# Mutating a nanobody against a bacterial nucleotidyl transferase domain

The target, a bacterial polymerase nucleotidyl transferase domain-containing protein: MANPLLDIPPDHLQIVRYILQKHVPQYEVWAFGSRVKGTTKKYSDLDLCVISDSPLDFSIVGAMADDFSDSDLPWKVDIVDWATTSESFRKIIEHNKVVVQQRQI

The starting nanobody: QVQLVESGGGLVQPGGSLRLSCAASGSVDRRWLMGWYRQAPGKQRELVAHIDYYGLTNYADSVKGRFTISRDNAKNTVYLQMNSLKPEDTAVYYCNEFSKRRRGGSGYLYEFIESWGQGTQVTVSS

Predicted structure:
């Protein structure tokens, strides 16, 4: 069950989960940033981190970004991959995150 | 390249006040998190305070109620108002930033870049 502190309407969250499941079903995905911290503005970005072991394939990221752009979501979704994230920033993400997708094997 | 320039440090008596400023420059998509760390001689660098783009703050317990962090997004500047200063606040204070920037070539991925200033000395002399 996702942490209830994620500040996204349920219908929008369902869109996010659908797109993530379509493109990166094998990865755990975390939300972080303003929508987890409770300081959300109406159009604040959604920051997502894909918990990858190696840099994500450009074609996968591109297709996923196109789906987010074509969706009814009224704000931008910014994708960060874990594999290329520095250790110092990883600690920041880990401190205040919500799991939005569990890894599927 | 991100550059951070601190100012406002100096010598002050116990109970006094100082205001630190840190001006950020360089092309980024967003200065996502700005803050202050400090390091006293022989000690590890420690977080003093940080503030995100939307104004959410976090303070070390040792400074709560005495220090206030703020930012001016139009000026790309973060401030630390330090009141009721104590000798144990003596340290080099470093400005720190995590900025969000679109990765080159991809256009769809973001990266977070950590940057540090050169530091400014604060000395609280009894």
């Amino acid at each position: 069950m996702a942490n209830p502190l994620l500040d996204i309407p349920p219908d929008h969250l369902q869109i996010v989960r659908y797109i993530l499941q379509k493109h990166v079903p094998q990865y755990e995905v975390w939300a972080f940033g303003s929508r987890v911290k409770g300081t959300t503005k109406k159009y604040s970005d959604l920051d997502l981190c894909v918990i990858s072991d190696s840099p994500l394939d450009f074609s996968i990221v591109g297709a996923m970004a196109d789906d987010f752009s074509d969706s009814d979501l009224p704000w931008k979704v910014d994708i960060v991959d874990w594999a290329t994230t520095s250790e110092s920033f990883r600690k920041i993400i880990e401190h205040n995150k919500v799991v939005v997708q569990q890894r599927q094997i | 390249q991100v550059q951070l320039v601190e100012s406002g440090g100096g010598l002050v008596q116990p109970g006094g006040s100082l205001r630190l400023s840190c001006a950020a420059s360089g092309s980024v998509d967003r200065r996502w998190l700005m803050g202050w760390y400090r390091q006293a001689p022989g000690k590890q660098r420690e977080l003093v305070a940080h503030i995100d783009y939307y104004g959410l703050t976090n303070y070390a317990d040792s400074v709560k109620g005495r220090f206030t962090i703020s930012r001016d997004n139009a000026k790309n500047t973060v401030y630390l108002q330090m009141n009721s200063l104590k000798p144990e606040d003596t340290a080099v204070y470093y400005c720190n930033e995590f900025s969000k920037r679109r990765r080159g070539g991809s256009g769809y991925l973001y990266e977070f870049i950590e940057s540090w200033g050169q530091g400014t000395q604060v000395t609280v002399s009894s």

The site combines an acidic cluster (target Asp45, Asp47 and Asp78), an exposed strand running from Asp78 to Asp81, and hydrophobic side chains including Phe32, Phe58, Phe89 and Ile92. The nanobody reaches it with all three CDR loops, chiefly CDR3. Numbering is sequential along each chain, not an antibody scheme.

Every structure and outcome here is a computational prediction, and none comes from an experiment. Each mutant is made from the template, the best design so far, and compared with it.

## 1. F98D/S106G/Y108I

For this mutant, predicted affinity falls steeply. In the template's CDR3, Phe98 lies against target Ser88, Phe89 and Ile92, Ser106 meets target Phe58, and Tyr108 covers target Gly62 and Ala65. The mutant cannot be placed reliably, so its contacts are unknown. A carboxylate beside a hydrophobic patch is a plausible liability, but the three mutations cannot be separated.

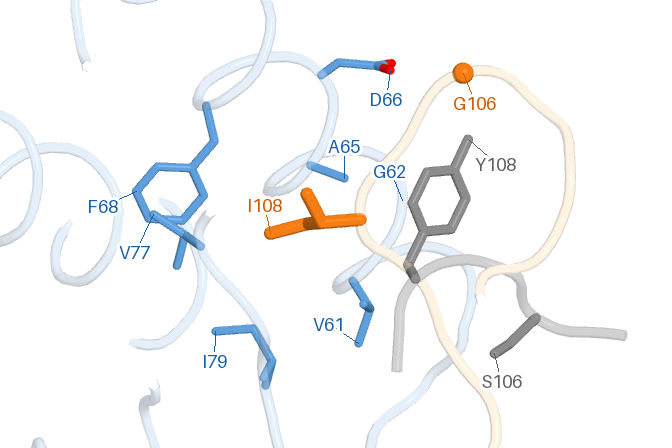
Y108I and S106G near target Val61, Gly62 and Ala65, with old side chains gray, new ones orange and target residues blue. In every panel, a dashed line is a polar contact in that particular model; only those that persist from model to model count as bonds in the text.

## 2. Y54R/Y110I

Y54R/Y110I makes for a worse binder in the model. In CDR2, Arg54 keeps the tyrosine's contacts with target Ser34 and Lys41 and hydrogen-bonds to Ser34, but loses Ser44. In CDR3, Ile110 preserves the contact with target Asp78 and the backbone hydrogen bond to Ile79.

Elsewhere, binder Trp32, Asp52 and Ser106 lose their contacts with target Ile92, Lys37 and Phe58, respectively. The new hydrogen bond apparently does not offset these losses.

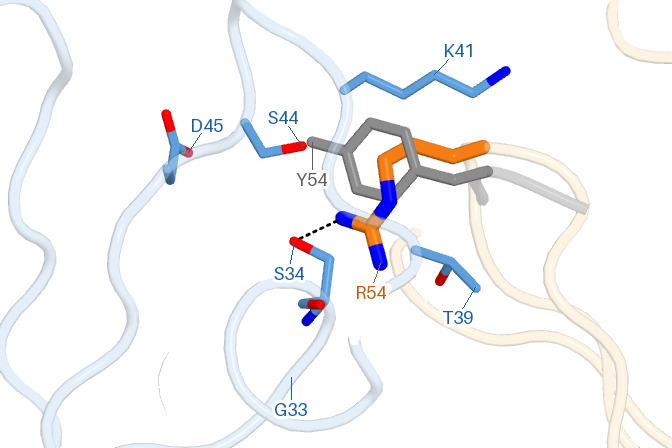
Y54R beside target Ser34, Lys41 and Ser44.

## 3. D52E/Y110R

Versus the template, this mutant is probably the weaker binder. The template's CDR2 Asp52 forms a salt bridge with target Lys37, while its Tyr110 rests on target Asp78. Glutamate keeps the charge and arginine might seem to suit an aspartate, yet no dependable bound structure emerges. Matching charges on paper does not guarantee a fit.

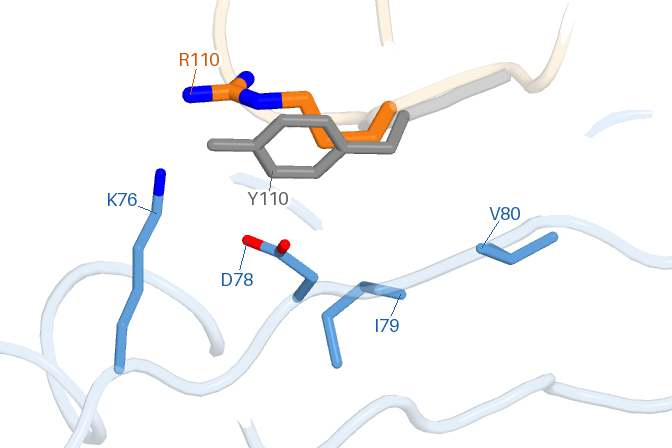
Y110R near target Lys76, Asp78 and Ile79.

## 4. W32Y/Y110F

The modelled interaction with the target is essentially unaffected. In CDR1, Trp32 touches target Phe32, Gly33, Phe89 and Ile92 and hydrogen-bonds to Asp47, whereas the smaller Tyr32 reaches only Phe89. Binder Phe110 retains the tyrosine's contacts.

Binder Lys100 also settles against target Asp78, and binder Arg102 no longer sits near the like-charged target Lys76. These shifts may balance the losses, and the template stays.

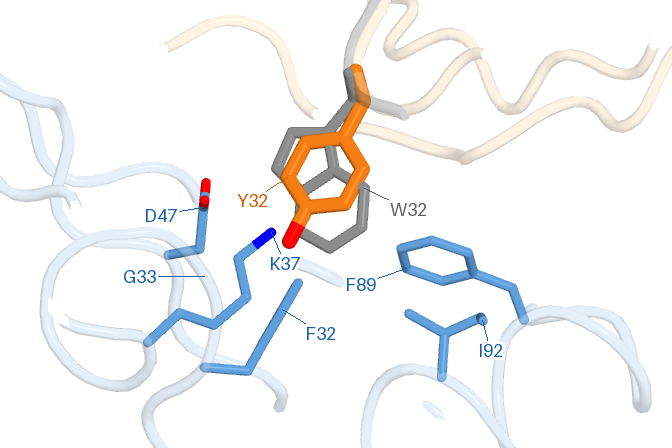
W32Y among target Phe32, Asp47, Phe89 and Ile92.

## 5. D52L/F112L

Summary for D52L/F112L: a large predicted setback. Leu52 cannot form the aspartate's salt bridge with target Lys37, and Leu112 replaces a CDR3 ring nestled among target Phe32, Val80 and Phe89. With no trustworthy model of the complex, the cause is uncertain, although leucine may fill this aromatic pocket less well.

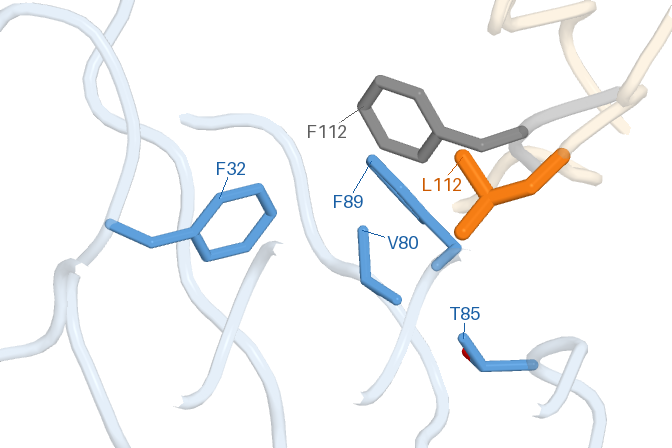
F112L beside target Phe32, Val80 and Phe89.

## 6. L56S/F98Y

For L56S/F98Y, predicted affinity stays about level, so the template is retained. In CDR2, Ser56 keeps the leucine's contact with target Thr39 but not Lys37. Binder Tyr98 still covers target Phe89 and Ile92, though no longer Ser88. Binder Trp32 and Ser106 also slip away from target Ile92 and Phe58, respectively. Keeping a ring at position 98 may matter more than these contacts.

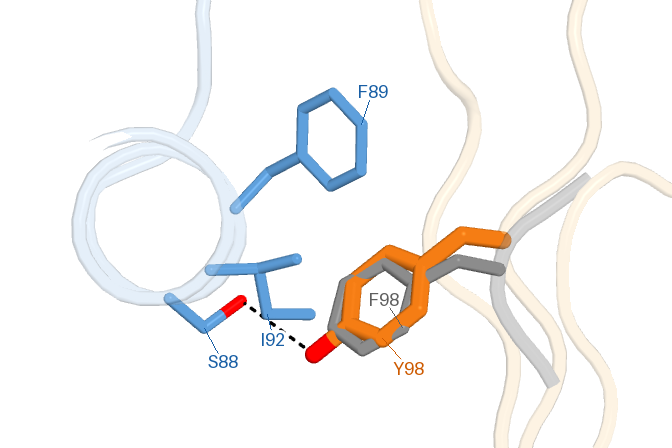
F98Y beside target Ser88, Phe89 and Ile92.

## 7. F98K/R103T/F112L

This combination makes for a much worse binder in the prediction, and its position on the target is unresolved. It removes both CDR3 rings that meet target Phe89, along with binder Arg103's salt bridge to target Asp81. Stripping aromatic cover from the hydrophobic patch is a likely cost, though no single mutation can be blamed.

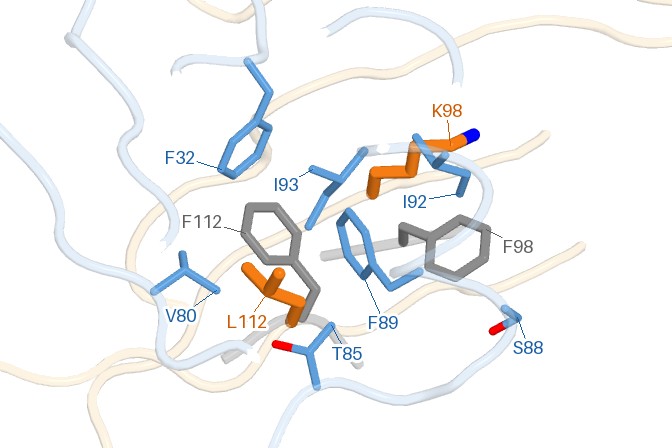
F112L and F98K near target Phe32, Val80, Phe89 and Ile92.

## 8. Y108G

Versus the template, Y108G is probably the stronger binder. The tyrosine's contacts with target Gly62 and Ala65 give way to a backbone hydrogen bond between Gly108 and target Ile79. Binder Leu109 now also reaches target Phe58, while binder Asp52 loses its salt bridge to target Lys37.

Glycine's small size and flexibility probably let CDR3 lie closer along the target strand. Y108G becomes the template.

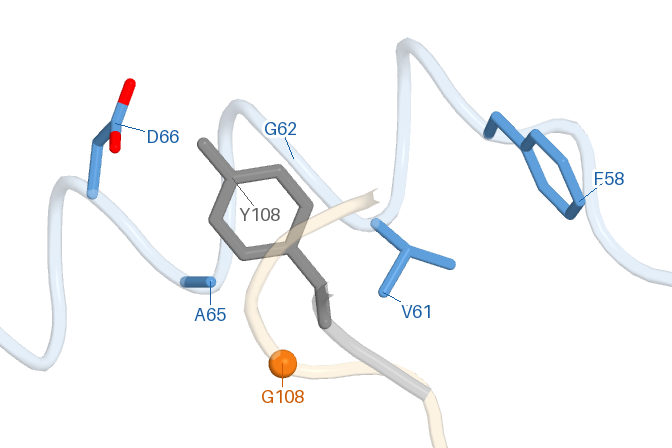
Y108G beside target Val61, Gly62 and Ala65.

## 9. L109K

The predicted interaction suffers badly with L109K. Binder Leu109 sits among target Phe58, Val61 and Ile79, all hydrophobic, and the lysine mutant has no convincing bound arrangement. Burying a charge there would mean shedding its surrounding water, which probably explains the result. Because this mutation stands alone, the loss can be assigned to position 109.

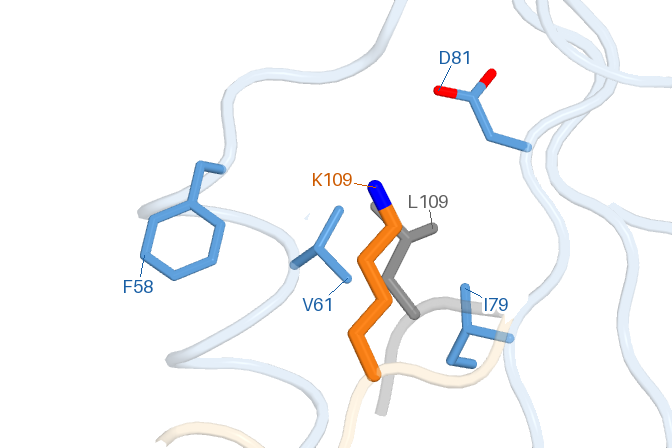
L109K among target Phe58, Val61 and Ile79.

## 10. R103I/G107R/Y110F

Summary for this triple mutant: a predicted improvement. Binder Gly107 only grazes target Val61 and Ala65, but Arg107 lies against the helix at target Gly62, hydrogen-bonds to its backbone and forms a salt bridge with Asp66. Binder Ile103 gives up the salt bridge to target Asp81 while staying on Phe58, and binder Phe110 keeps the strand contacts.

The new arginine offers an attractive explanation, but it is not tested alone. All three mutations enter the template.

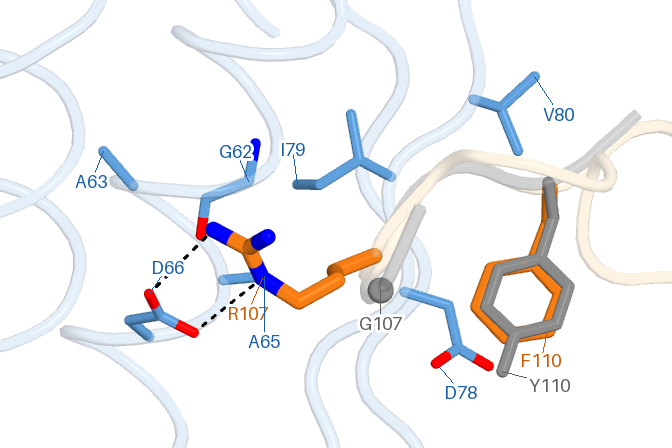
Y110F and G107R near target Gly62, Asp66, Asp78 and Ile79.

## 11. V28T/I113V

For V28T/I113V, predicted affinity rises. Neither position 28 in CDR1 nor position 113 in CDR3 touches the target consistently, before or after mutation, so the contacts do not explain the gain. An effect on loop shape is possible. Both mutations are carried forward.

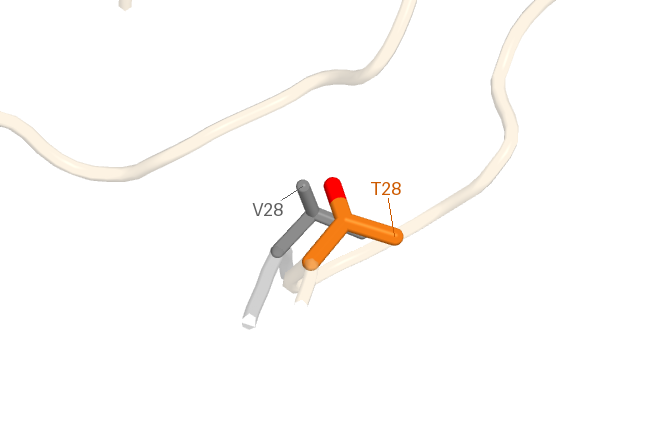
V28T, with no target residue close enough to draw.

## 12. L56E/S106D

L56E/S106D makes for a worse binder by computation. Binder Glu56 exchanges the leucine's contact with target Lys37 for a hydrogen bond to Thr39, while binder Asp106 loses the serine's contact with target Phe58. Binder Arg107 also loses its salt bridge to target Asp66, and binder Arg102 approaches the like-charged target Lys76. Added negative charge may unsettle CDR3 on this acidic surface.

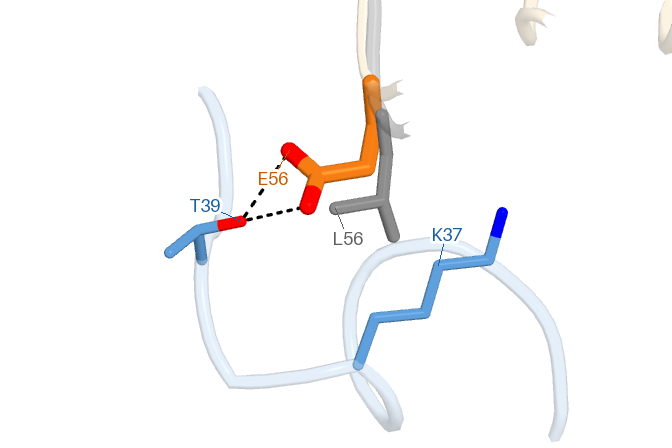
L56E beside target Lys37 and Thr39.

## 13. D52N/R107L/L109F

Versus the template, this mutant is probably a far weaker binder. Binder Asn52 loses an already marginal contact with target Ser34. Binder Leu107 makes none of the arginine's contacts with target Gly62 and Asp66, and binder Ser106 leaves target Phe58.

Binder Phe109 still meets target Phe58, Val61 and Ile79, but trades Val80 for Asp81. Both the lost hold on the helix and the bulkier ring could contribute.

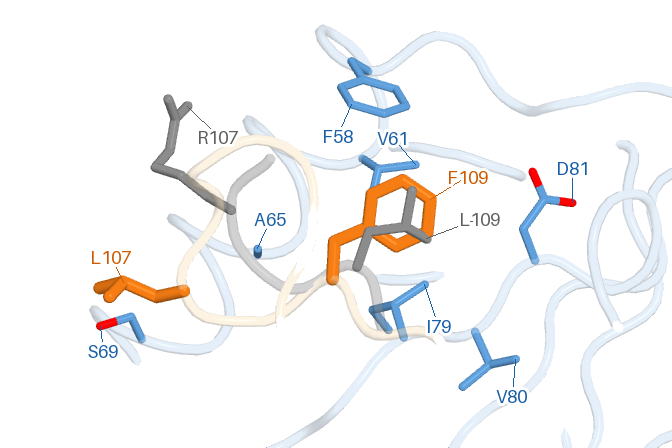
L109F and R107L near target Phe58, Val61, Ala65 and Ile79.

## 14. L56G

The predicted interaction is largely unaffected by L56G. The leucine's contact with target Lys37 disappears, and Gly56 only brushes target Thr39. Together with the earlier serine mutant, this suggests that the side chain contributes little. The template keeps Leu56.

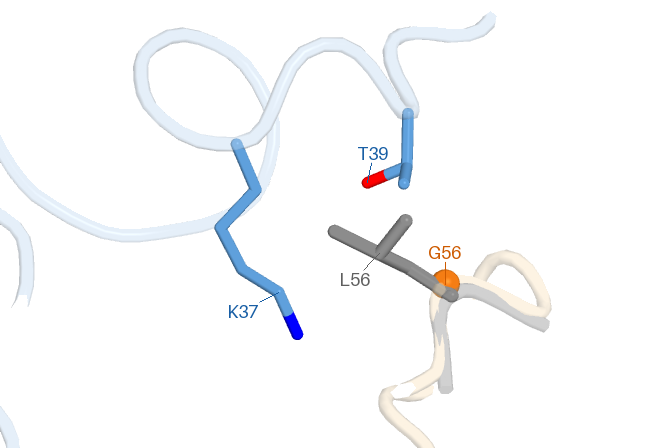
L56G near target Lys37 and Thr39.

## 15. I103M/F112I

Summary for I103M/F112I: a major setback in predicted binding. Binder Met103 touches target Phe58 just as isoleucine does. Binder Ile112 keeps target Val80 and Phe89 but no longer reaches Phe32. Binder Trp32, Lys100 and Leu109 also lose close contact with target Ile92, Asp78 and Val80, respectively.

This fits both F112L-containing mutants and suggests that the ring supports neighbouring contacts, although position 112 is never changed alone.

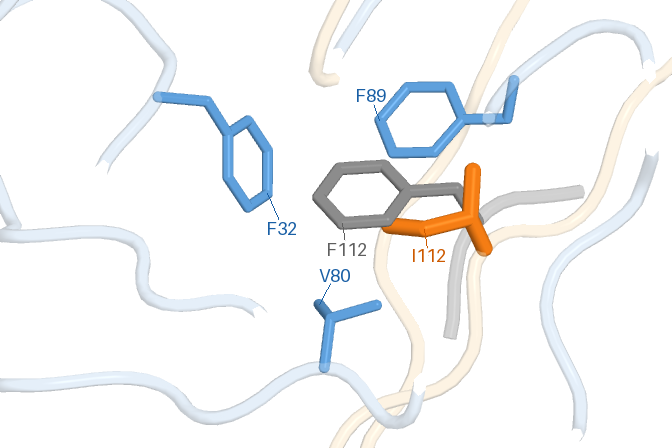
F112I among target Phe32, Val80 and Phe89.

## 16. F98V/G108V/F110G

For this mutant, predicted affinity drops sharply, and no credible complex is obtained. Val98 removes the ring covering target Phe89 and Ile92. Val108 and Gly110 alter both binder residues whose backbones hydrogen-bond to target Ile79. Valine may crowd that pairing and glycine may loosen it, but their effects cannot be untangled.

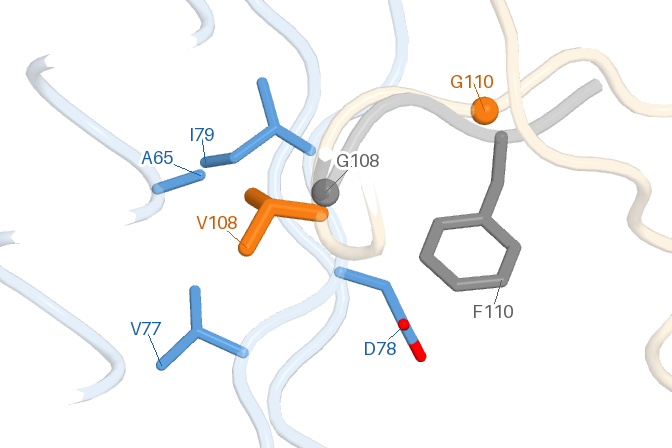
G108V and F110G near target Ala65, Asp78 and Ile79.

## What this target wants from a binder

The best design is mutant 11, which carries V28T/R103I/G107R/Y108G/Y110F/I113V. It is predicted to bind far better than the starting nanobody, with a confidently modelled interface.

Its sequence: QVQLVESGGGLVQPGGSLRLSCAASGSTDRRWLMGWYRQAPGKQRELVAHIDYYGLTNYADSVKGRFTISRDNAKNTVYLQMNSLKPEDTAVYYCNEFSKRRIGGSRGLFEFVESWGQGTQVTVSS

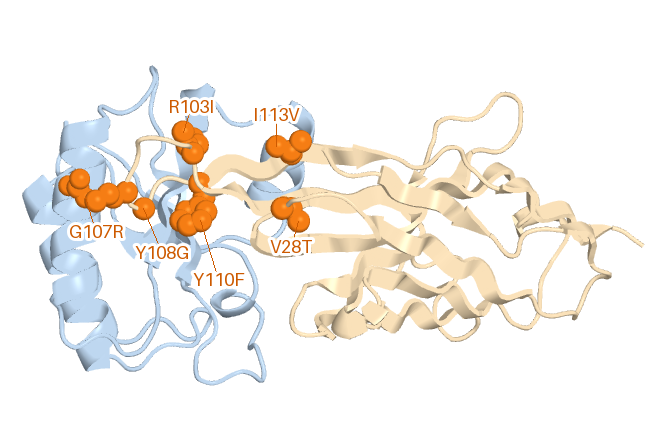
The final complex, with the target pale blue, the binder pale orange and side chains that differ from the start as orange spheres.

The predictions favor a CDR3 that lies closely along the target strand, with binder Gly108 and Phe110 making backbone hydrogen bonds to target Ile79. Between them, binder Leu109 fills a hydrophobic pocket formed by target Phe58, Val61, Ile79 and Val80. Glycine at 108 is the only gain traced to a single mutation, and either phenylalanine or tyrosine appears suitable at 110.

They also favor aromatic rings at binder positions 98 and 112, joined by Trp32 or perhaps a tyrosine, around target Phe32, Phe89 and Ile92. Positive charges belong where they meet the target's aspartates: binder Arg107 at Asp66 and, though never varied, binder Arg30 at Asp45 and Lys100 at Asp45, Asp47 and Asp78. Binder position 56 tolerates small residues, and the salt bridges to target Lys37 and Asp81 appear dispensable.

The predictions argue most directly against lysine at binder position 109. On the less direct evidence of combined mutations, they also discourage replacing the rings at 98, 110 or 112 with nonaromatic residues, putting a branched side chain at 108, or giving up Arg107.